A protein surface crowded with arginine and lysine poses a particular chemical problem: its charges need partners or water, while the nonpolar side chains between them are best covered. The site considered here, on the beta-hydroxyacyl-ACP dehydratase of Candidatus Buchananbacteria, is such a mixture, and the binder is an antibody Fv. All structures and binding effects described are computed, and none has been measured at the bench.

Target sequence: MPRRTTLDSINESLAEIVPHGSLRFVEEIRNFDLKKRTLKATLKVTKKHCDGHYPGQPIFPGLLSAEALVQAGSVLLYLLKPARYRRKSPVLVTMNGLQFKEAMRPGDLLWLEVKLTRLRWSSAQFMGRIYIYRERKIGREAVSDADRLTAAIIESWSISFLTKTDPKREN

Starting design: VH: EVQLVESGGGLVQPGGSLRLSCAASGLTDDDFEERWVRQAPGKGLEWVSLIDDEGETFYADSVKGRFIISRHNSKNILYLQMNSLRAEDTAVYFCARDDQIIWDDVWGQGTAVTVSA VL: DIQLTQSPSFLSASVGDRVTITCRASQGILIFVAWYQQKPGRAPKLLIYAANNLQSGVPSRFSGSGSGTVFTLTISSLQPEDFATYYCQQHFNIPNTFGQGTKLEIK

Computed backbone of the complex, before any changes:
């Protein structure tokens, strides 16, 4: 497992690793293992993420949670070969076996877990899952119960790359 | 298991040319980048050139405009065409490749180039 | 270009010693440092990648640490076969520059 200072350094640069604005959903890298080609990241769902979906019952759109997994996969790839992938723009090509098992709501902490399963011919293939950790208060006592729920599964997705032709890149 | 073997080194006069070859054998299923690294006698390692999996090429300032990295269409042979050679180009030249996950480096054993009048 | 400066350039040590070699980058490179061992007449051998990941087949007495601009290679108990020259290399930007090297000699 990477050291705390290693994770802090990666997280401080996350906006450069994943293009941001309203579309960046990977907020914090929690763990990665380059030998196993795995990464875990988190996203705290907010009301703004759910804007207009649905009035009076905010629910994080399932397809945006799938985008969050895709972004987490791209971070993993960047950590594996930064000099190569800083020169490339990722493009989603396929997604198979997407299932949504739990509604994701404001206050939920989503754990985005991805694995790189294949890397060849300028194409990368991944699998991933989203888990929710929830706490609830029961009765008059303030009792927290943190349960892990499977919120989404993607059996596989693949990305390809567009080569940037501008030799001037960020340092 | 991938193995790399360099060839084409030798003695050449200043201003001359040489073409180095690097033959690869073994499994090559994954994308890879290939590079040349040189080492002058008694000196450290110096990155020279790189060609990526899509054929884009990059050069150290010290060789830009004089050296050309290229790859056979089969991608089993890497070349370094060295033109307008200078005494400071005297070195052992290594080829290297990343051919699996990020850092599973494979290196050749090097080929010696001597540029001397 | 990103410059890497190793310290010390030369190190004299005895078998069993703990040795630390430092690599300092001219700008932040996150974790993207590799460490190589090279013996005379041989190709470099990768020891550590991504700052602290031990390459397969490398003895566990080798370890790496650091992030940002300062990185270290540590050999916890020096063995006779560890006397060599050590290089750091950054893989953050092209060109993938090397440090100047640290020659580790028997005392």
């Amino acid at each position: 497992m990477p050291r705390r200072t290693t994770l802090d350094s990666i997280n401080e640069s996350l906006a450069e690793i994943v293009p941001h604005g309203s579309l960046r959903f990977v907020e914090e890298i929690r763990n990665f293992d380059l030998k196993k080609r795995t990464l875990k990241a988190t996203l705290k769902v907010t009301k703004k993420h759910c804007d207009g979906h649905y009035p009076g019952q905010p629910i994080f759109p399932g397809l945006l949670s799938a985008e969050a997994l895709v972004q987490a996969g791209s971070v993993l790839l960047y950590l594996l070969k930064p000099a190569r992938y800083r020169r490339k723009s990722p493009v989603l090509v396929t997604m198979n076996g997407l299932q949504f098992k739990e509604a994701m709501r404001p206050g939920d902490l989503l754990w985005l877990e991805v694995k790189l399963t294949r890397l060849r011919w300028s194409s990368a293939q991944f699998m991933g899952r989203i888990y929710i950790y929830r706490e609830r208060k029961i009765g008059r006592e303030a009792v927290s119960d943190a349960d892990r729920l499977t919120a989404a599964i993607i059996e596989s997705w693949s990305i390809s790359f567009l080569t940037k032709t501008d030799p001037k890149r960020e340092n | 298991e991938v193995q790399l073997v360099e060839s084409g080194g030798g003695l050449v006069q200043p201003g001359g040319s040489l073409r180095l070859s690097c033959a690869a054998s073994g499994l090559t299923d994954d994308d890879f980048e290939e590079r040349w690294v040189r080492q002058a006698p008694g000196k450290g390692l110096e990155w020279v050139s790189l060609i990526d999996d899509e054929g884009e090429t990059f050069y150290a300032d010290s060789v830009k405009g004089r050296f050309i990295i290229s790859r056979h269409n089969s991608k089993n042979i890497l070349y370094l065409q060295m033109n307008s050679l200078r005494a400071e180009d005297t070195a052992v030249y290594f080829c290297a490749r990343d051919d699996q996950i990020i850092w599973d480096d494979v290196w050749g054993q090097g080929t010696a180039v001597t540029v001397s009048a | 270009d990103i410059q890497l400066t190793q310290s010390p350039s030369f190190l004299s040590a005895s078998v069993g010693d703990r040795v630390t070699i430092t690599c300092r980058a001219s700008q932040g490179i996150l974790i993207f440092v590799a460490w190589y061992q090279q013996k005379p007449g041989r190709a470099p051998k990768l020891l550590i990648y991504a700052a602290n990941n031990l390459q397969s087949g490398v003895p566990s007495r080798f370890s790496g640490s650091g992030s940002g601009t300062v990185f270290t290679l540590t050999i916890s108990s020096l063995q006779p076969e560890d006397f060599a020259t050590y290089y750091c290399q950054q893989h953050f930007n092209i060109p993938n520059t090397f440090g100047q090297g640290t020659k580790l000699e028997i005392k």

Numbering runs sequentially along each chain rather than by an antibody scheme. Binder residues are marked VH or VL, and unmarked residues belong to the target. At the start, VH faces R84, R87, K88, R120 and W121, while VL lies against the helices bearing I10 and Y78 and the loop bearing L34.

The first variant pairs VH D98→Y with VL F92→W, and is predicted to hurt binding. In CDR-H3, the aspartate only grazes K81, and the tyrosine finds no lasting partner. In CDR-L3, the tryptophan keeps the hold on R86 and adds Y78. Losing an acid near a lysine may outweigh the extra packing, but the two effects cannot be separated.

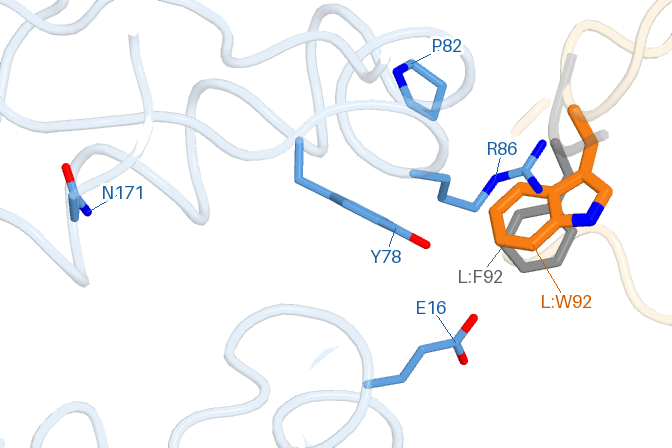
VL F92→W near Y78, P82 and R86, with the old side chain in gray, the new one in orange and target residues in blue. Only one of the repeated predictions is pictured each time, with dashes for its possible hydrogen bonds; only those that persist from model to model count as bonds in the text.

Relative to the starting design, VL N53→K makes an equivalent binder in the model. This CDR-L2 asparagine just brushes L34, and the lysine settles on nothing, so its charge probably stays in solvent.

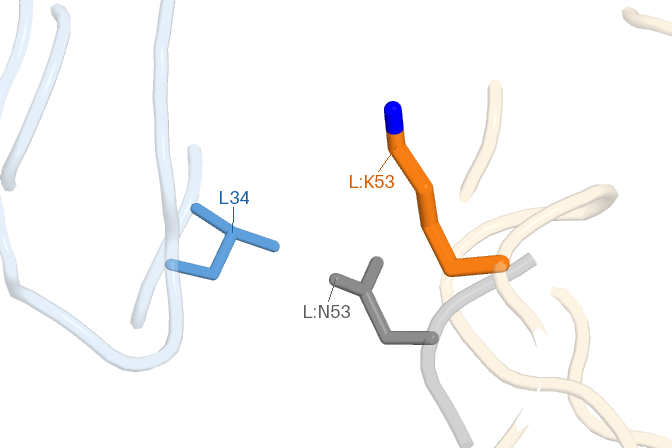
VL N53→K beside L34.

Next comes VH W103→V with VL H91→Y, whose predicted binding is stronger than that of the starting design. The valine gives up the tryptophan's hydrogen bond to the L80 backbone. The tyrosine, in CDR-L3, packs against P82, which the histidine hardly reached. Aromatic rings sit well on proline, a plausible source of the gain, though neither mutation is tried alone. Both are carried forward.

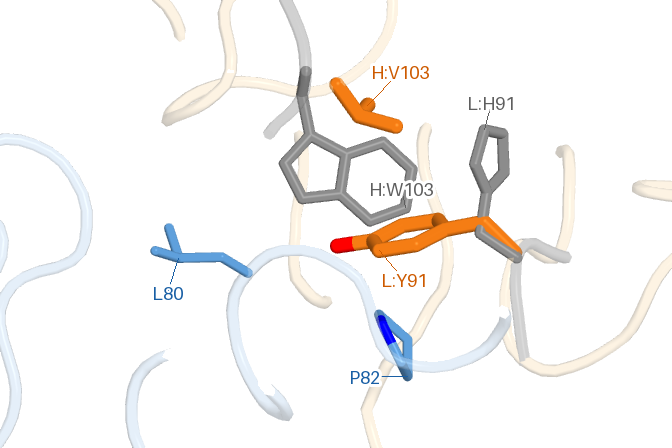
VL H91→Y and VH W103→V, with L80 and P82.

What VH D52→W, D98→E and Q100→F with VL F32→L do to predicted binding is reduce it sharply. VH W52 trades a salt bridge to R87 for packing on A83, R84 and R87. VH E98 loses the bridge that the aspartate now makes to K81, although VH F100 reaches that lysine. VL L32 keeps P82 but lets go of Y78 and L79. The added packing seems poor compensation for broken charge pairs and a smaller side chain on the helix.

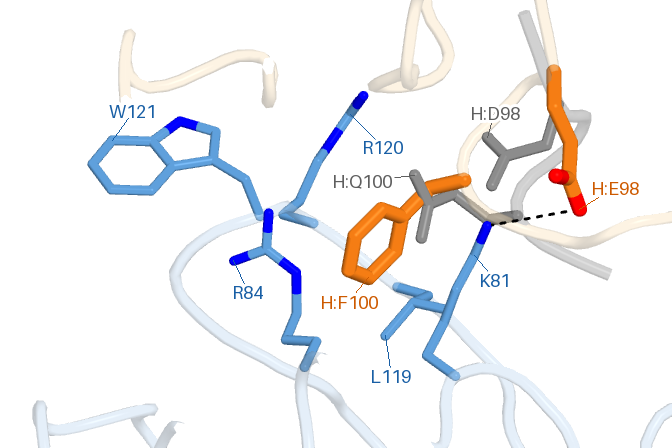
VH Q100→F and D98→E, with K81, R84, L119 and W121.

VL F32→Y alone seems to hurt binding in the model. The CDR-L1 phenylalanine rests on Y78, L79 and P82. The tyrosine gains a hydrogen bond to the L79 backbone but loses Y78, and VH D31 slips off R120 and W121. Making room for the hydroxyl may shift the whole Fv.

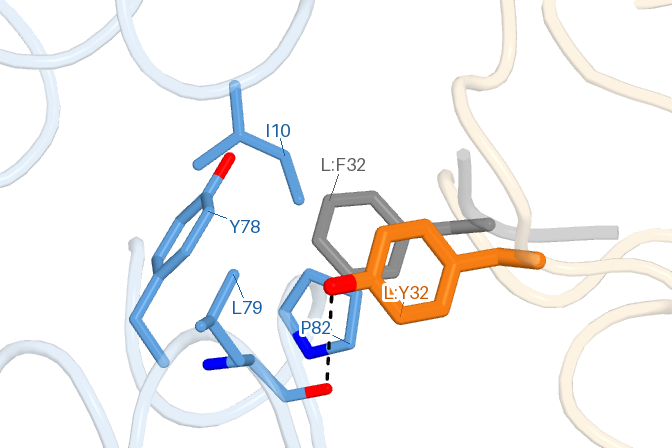
VL F32→Y among I10, Y78, L79 and P82.

Relative to the best design so far, VL L54→Y gives an equivalent predicted binder. This CDR-L2 position hydrogen-bonds to K35 through its backbone, which either side chain permits.

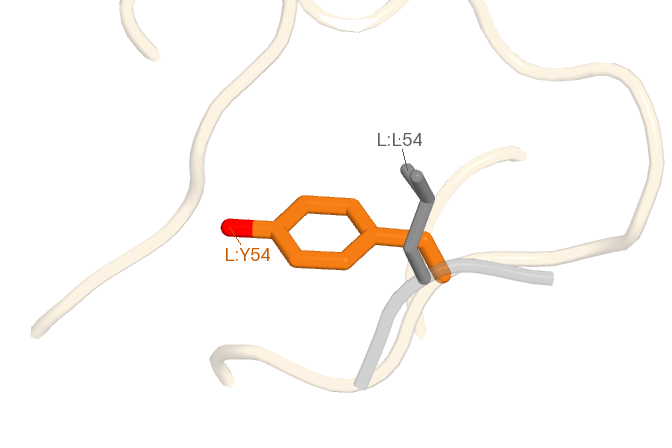
VL L54→Y, with no target residue near enough to be drawn.

For the variant with VH E33→P and VL Y91→F, computed binding is weaker than that of the best design so far. Proline removes a CDR-H1 salt bridge to K81, and the phenylalanine only skims P82, where the tyrosine packed. Either loss could be responsible.

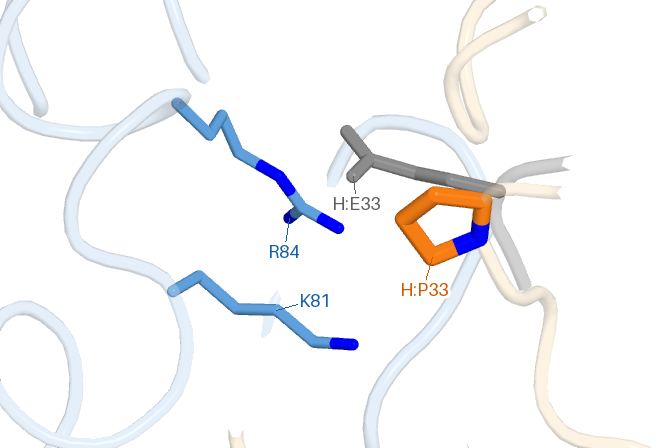
VH E33→P near K81 and R84.

What VH Q100→L does to predicted binding is improve it. The CDR-H3 glutamine lies against L119, and the leucine covers both L119 and K81. A nonpolar side chain probably suits this spot, since lysine offers a hydrocarbon stem beneath its charge. The mutation is kept.

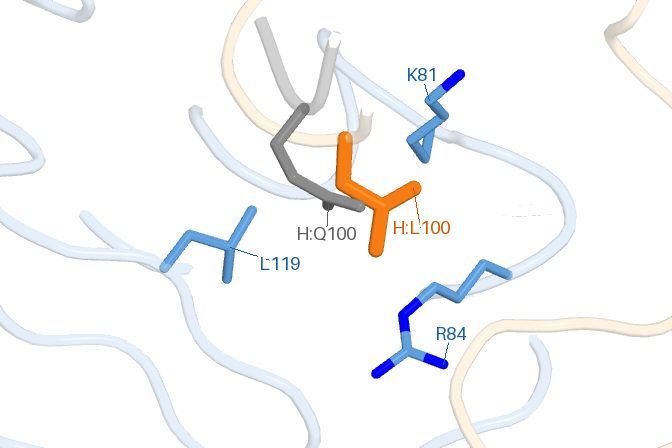
VH Q100→L, with K81, R84 and L119.

The combination of VH D31→N, D53→A, I101→E and I102→D is predicted to help binding. Where the isoleucine simply packed on L119, VH E101 forms a salt bridge with R37, packs along R118 and L119, and hydrogen-bonds to the L119 backbone. VH N31 bonds to the backbone of both L119 and W121, whereas the aspartate bonded only to W121; an amide can donate hydrogen bonds as a carboxylate cannot.

VH A53 gives up a bridge to R84 and rests on W121, while VH E33 picks up R84. VH D102, like its predecessor, stays at the fringe of R37. The polar network along the strand plausibly explains the gain, but the credit is shared, and all four mutations are carried forward.

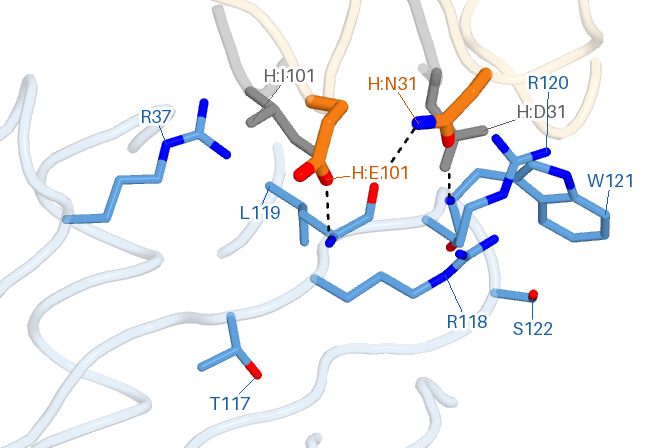
VH I101→E and D31→N, with R37 and the stretch from T117 to S122.

Relative to this new best design, VL Y49→T makes an equivalent binder by prediction. The framework tyrosine packs on L34 and K35 and the threonine reaches neither, so that packing appears dispensable.

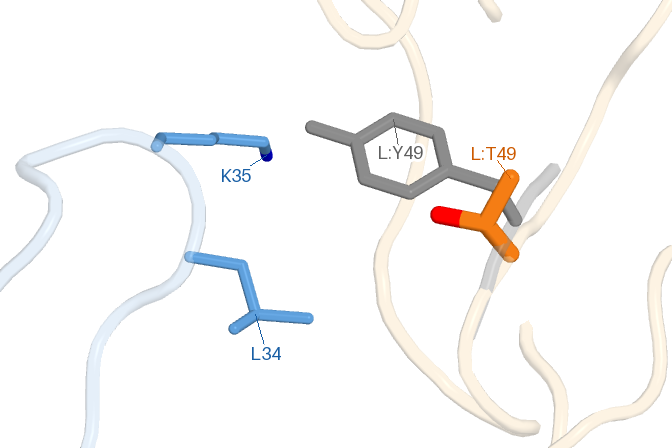
VL Y49→T beside L34 and K35.

With VH N31→W and E54→T plus VL L30→I and Y49→D, modelled binding is weaker than that of the best design so far. VH W31 forfeits the backbone hydrogen bonds, and VH T54, in CDR-H2, loses salt bridges to R84 and K88. VL D49 leaves L34 and K35, while VL I30 extends its contact from S13 to S9 and I10. The lost VH polar contacts are the likeliest cause.

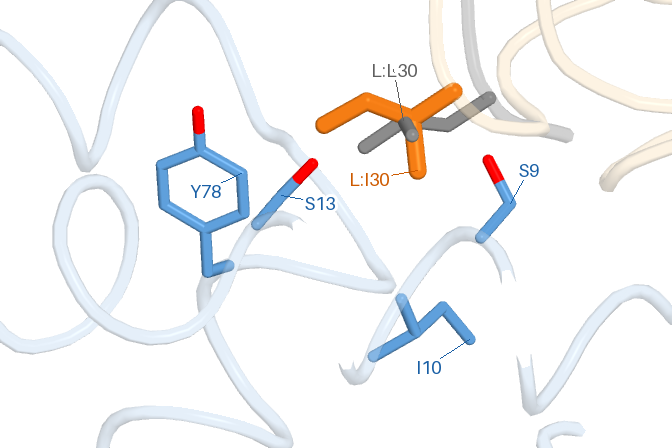
VL L30→I against S9, I10, S13 and Y78.

What VL F92→Q does to predicted binding is essentially nothing. The phenylalanine packs on R86 and bonds to it through the backbone, whereas the glutamine only brushes it. The ring is apparently not essential.

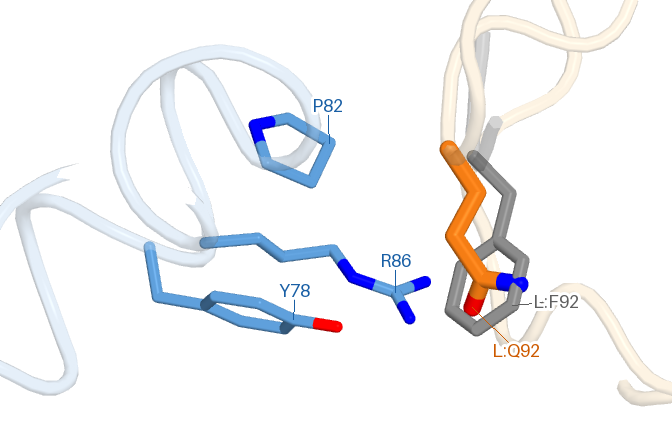
VL F92→Q near Y78, P82 and R86.

VL F92→P is predicted to hurt binding. Proline packs on P82 and R86 without the backbone hydrogen bond, and VL L30 and I31 lose their contacts with S13 and I10, respectively. Since glutamine also drops that bond at no apparent cost, proline's constraint on the loop is the more likely explanation.

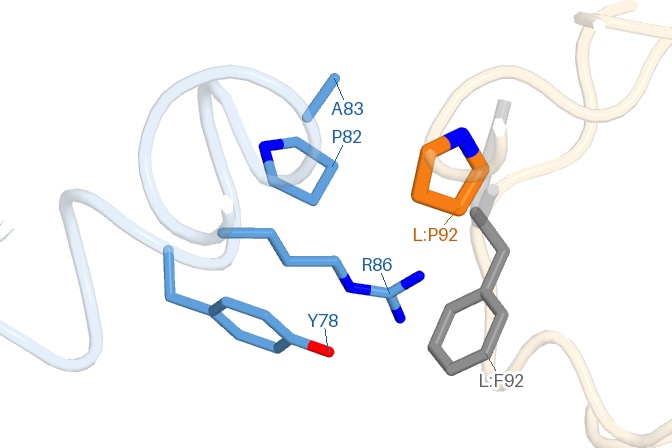
VL F92→P, with Y78, P82, A83 and R86.

Relative to the best design so far, VL N53→Q is expected to make an equivalent binder. A glancing contact with L34 becomes one with K35, again suggesting a peripheral position.

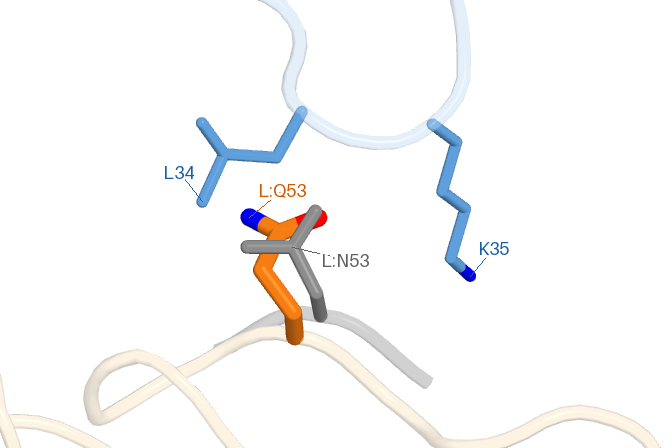
VL N53→Q near L34 and K35.

For VH F58→Y with VL F92→G, predicted binding is on par with that of the best design so far. The CDR-H2 tyrosine stays on R87 and also reaches R169. Glycine loses the packing on R86 but keeps the backbone bond. The mutations may offset each other, or both may matter little.

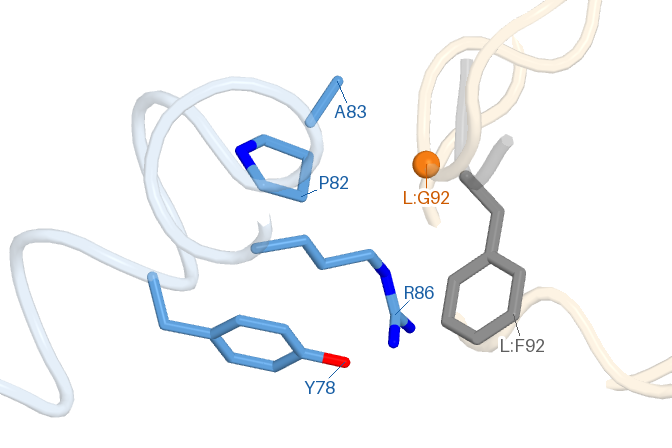
VL F92→G, with Y78, P82, A83 and R86.

What VH D30→E, N31→T and E54→N with VL Y49→F do to computed binding is reduce it. VH E30 keeps the bridge to R120 but loses a hydrogen bond to W121, VH T31 comes off the strand, and neutral VH N54 cannot form salt bridges with R84 and K88. VL F49 packs as the tyrosine did, which points toward the VH mutations.

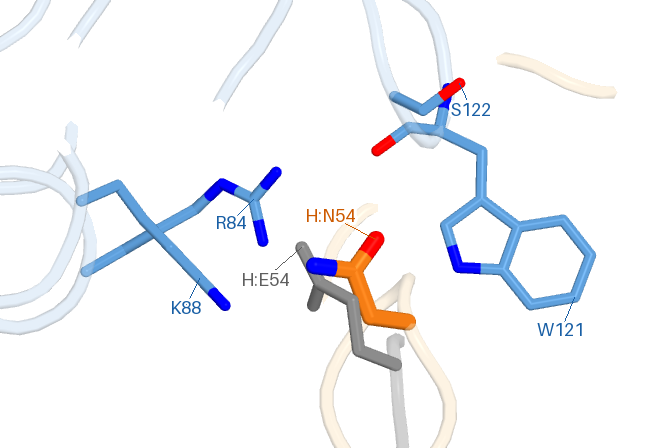
VH E54→N near R84, K88 and W121.

VH N31→D and E54→D with VL Y91→I and N93→S are predicted to hurt binding badly. VH D31 loses the bond to the L119 backbone, and the shorter VH D54 holds K88 and W121 but not R84. VL I91 scarcely meets P82, and VL S93 loses the hydrogen bond to R86. Modest losses on both chains probably add up.

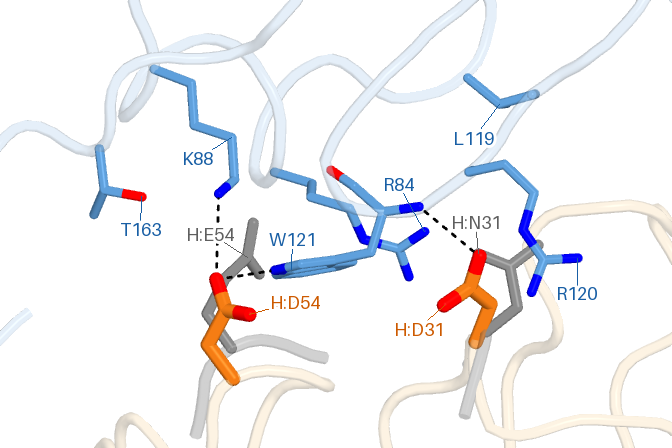
VH N31→D and E54→D, with R84, K88, L119, R120 and W121.

The best design overall carries VH D31→N, D53→A, Q100→L, I101→E, I102→D and W103→V, together with VL H91→Y. It is predicted to bind far better than the starting design, and its interface is modelled with confidence.

Final design: VH: EVQLVESGGGLVQPGGSLRLSCAASGLTDDNFEERWVRQAPGKGLEWVSLIDAEGETFYADSVKGRFIISRHNSKNILYLQMNSLRAEDTAVYFCARDDLEDVDDVWGQGTAVTVSA VL: DIQLTQSPSFLSASVGDRVTITCRASQGILIFVAWYQQKPGRAPKLLIYAANNLQSGVPSRFSGSGSGTVFTLTISSLQPEDFATYYCQQYFNIPNTFGQGTKLEIK

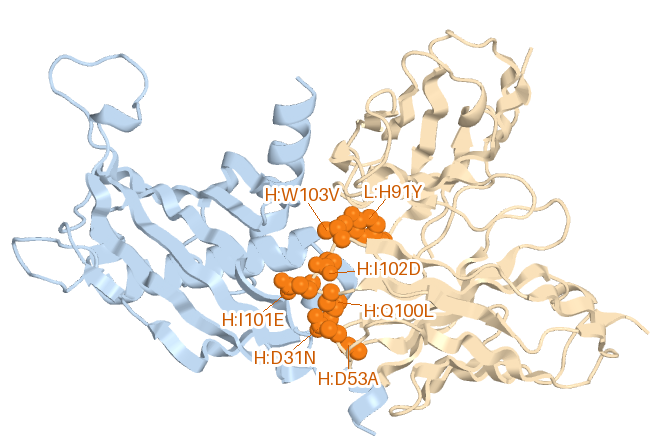
The whole final complex, with the target in pale blue, the binder in pale orange and side chains that differ from the start as orange spheres.

Against this target, the predictions favor well-placed VH carboxylates: VH D29 and D30 at R120, VH E33 and D98 at K81, VH D52 at R87, VH E54 at R84 and K88, and VH E101 at R37. They also favor an amide at VH 31 for the backbone of L119 and W121, and tyrosine at VL 91 over P82. Most of this evidence comes from combined mutations. Single mutations support leucine over glutamine at VH 100, which finally lies against K81, R84 and W121, and phenylalanine over tyrosine at VL 32, against Y78, L79 and P82.

VL 49, 53 and 54 appear tolerant, and VL 92 accepts glutamine and probably glycine. The predictions argue against proline at VL 92, against replacing VH N31, and against neutralizing or resizing the acids at VH 33, 52, 54 and 98. Extra packing is not predicted to rescue any variant that gives up those charge pairs.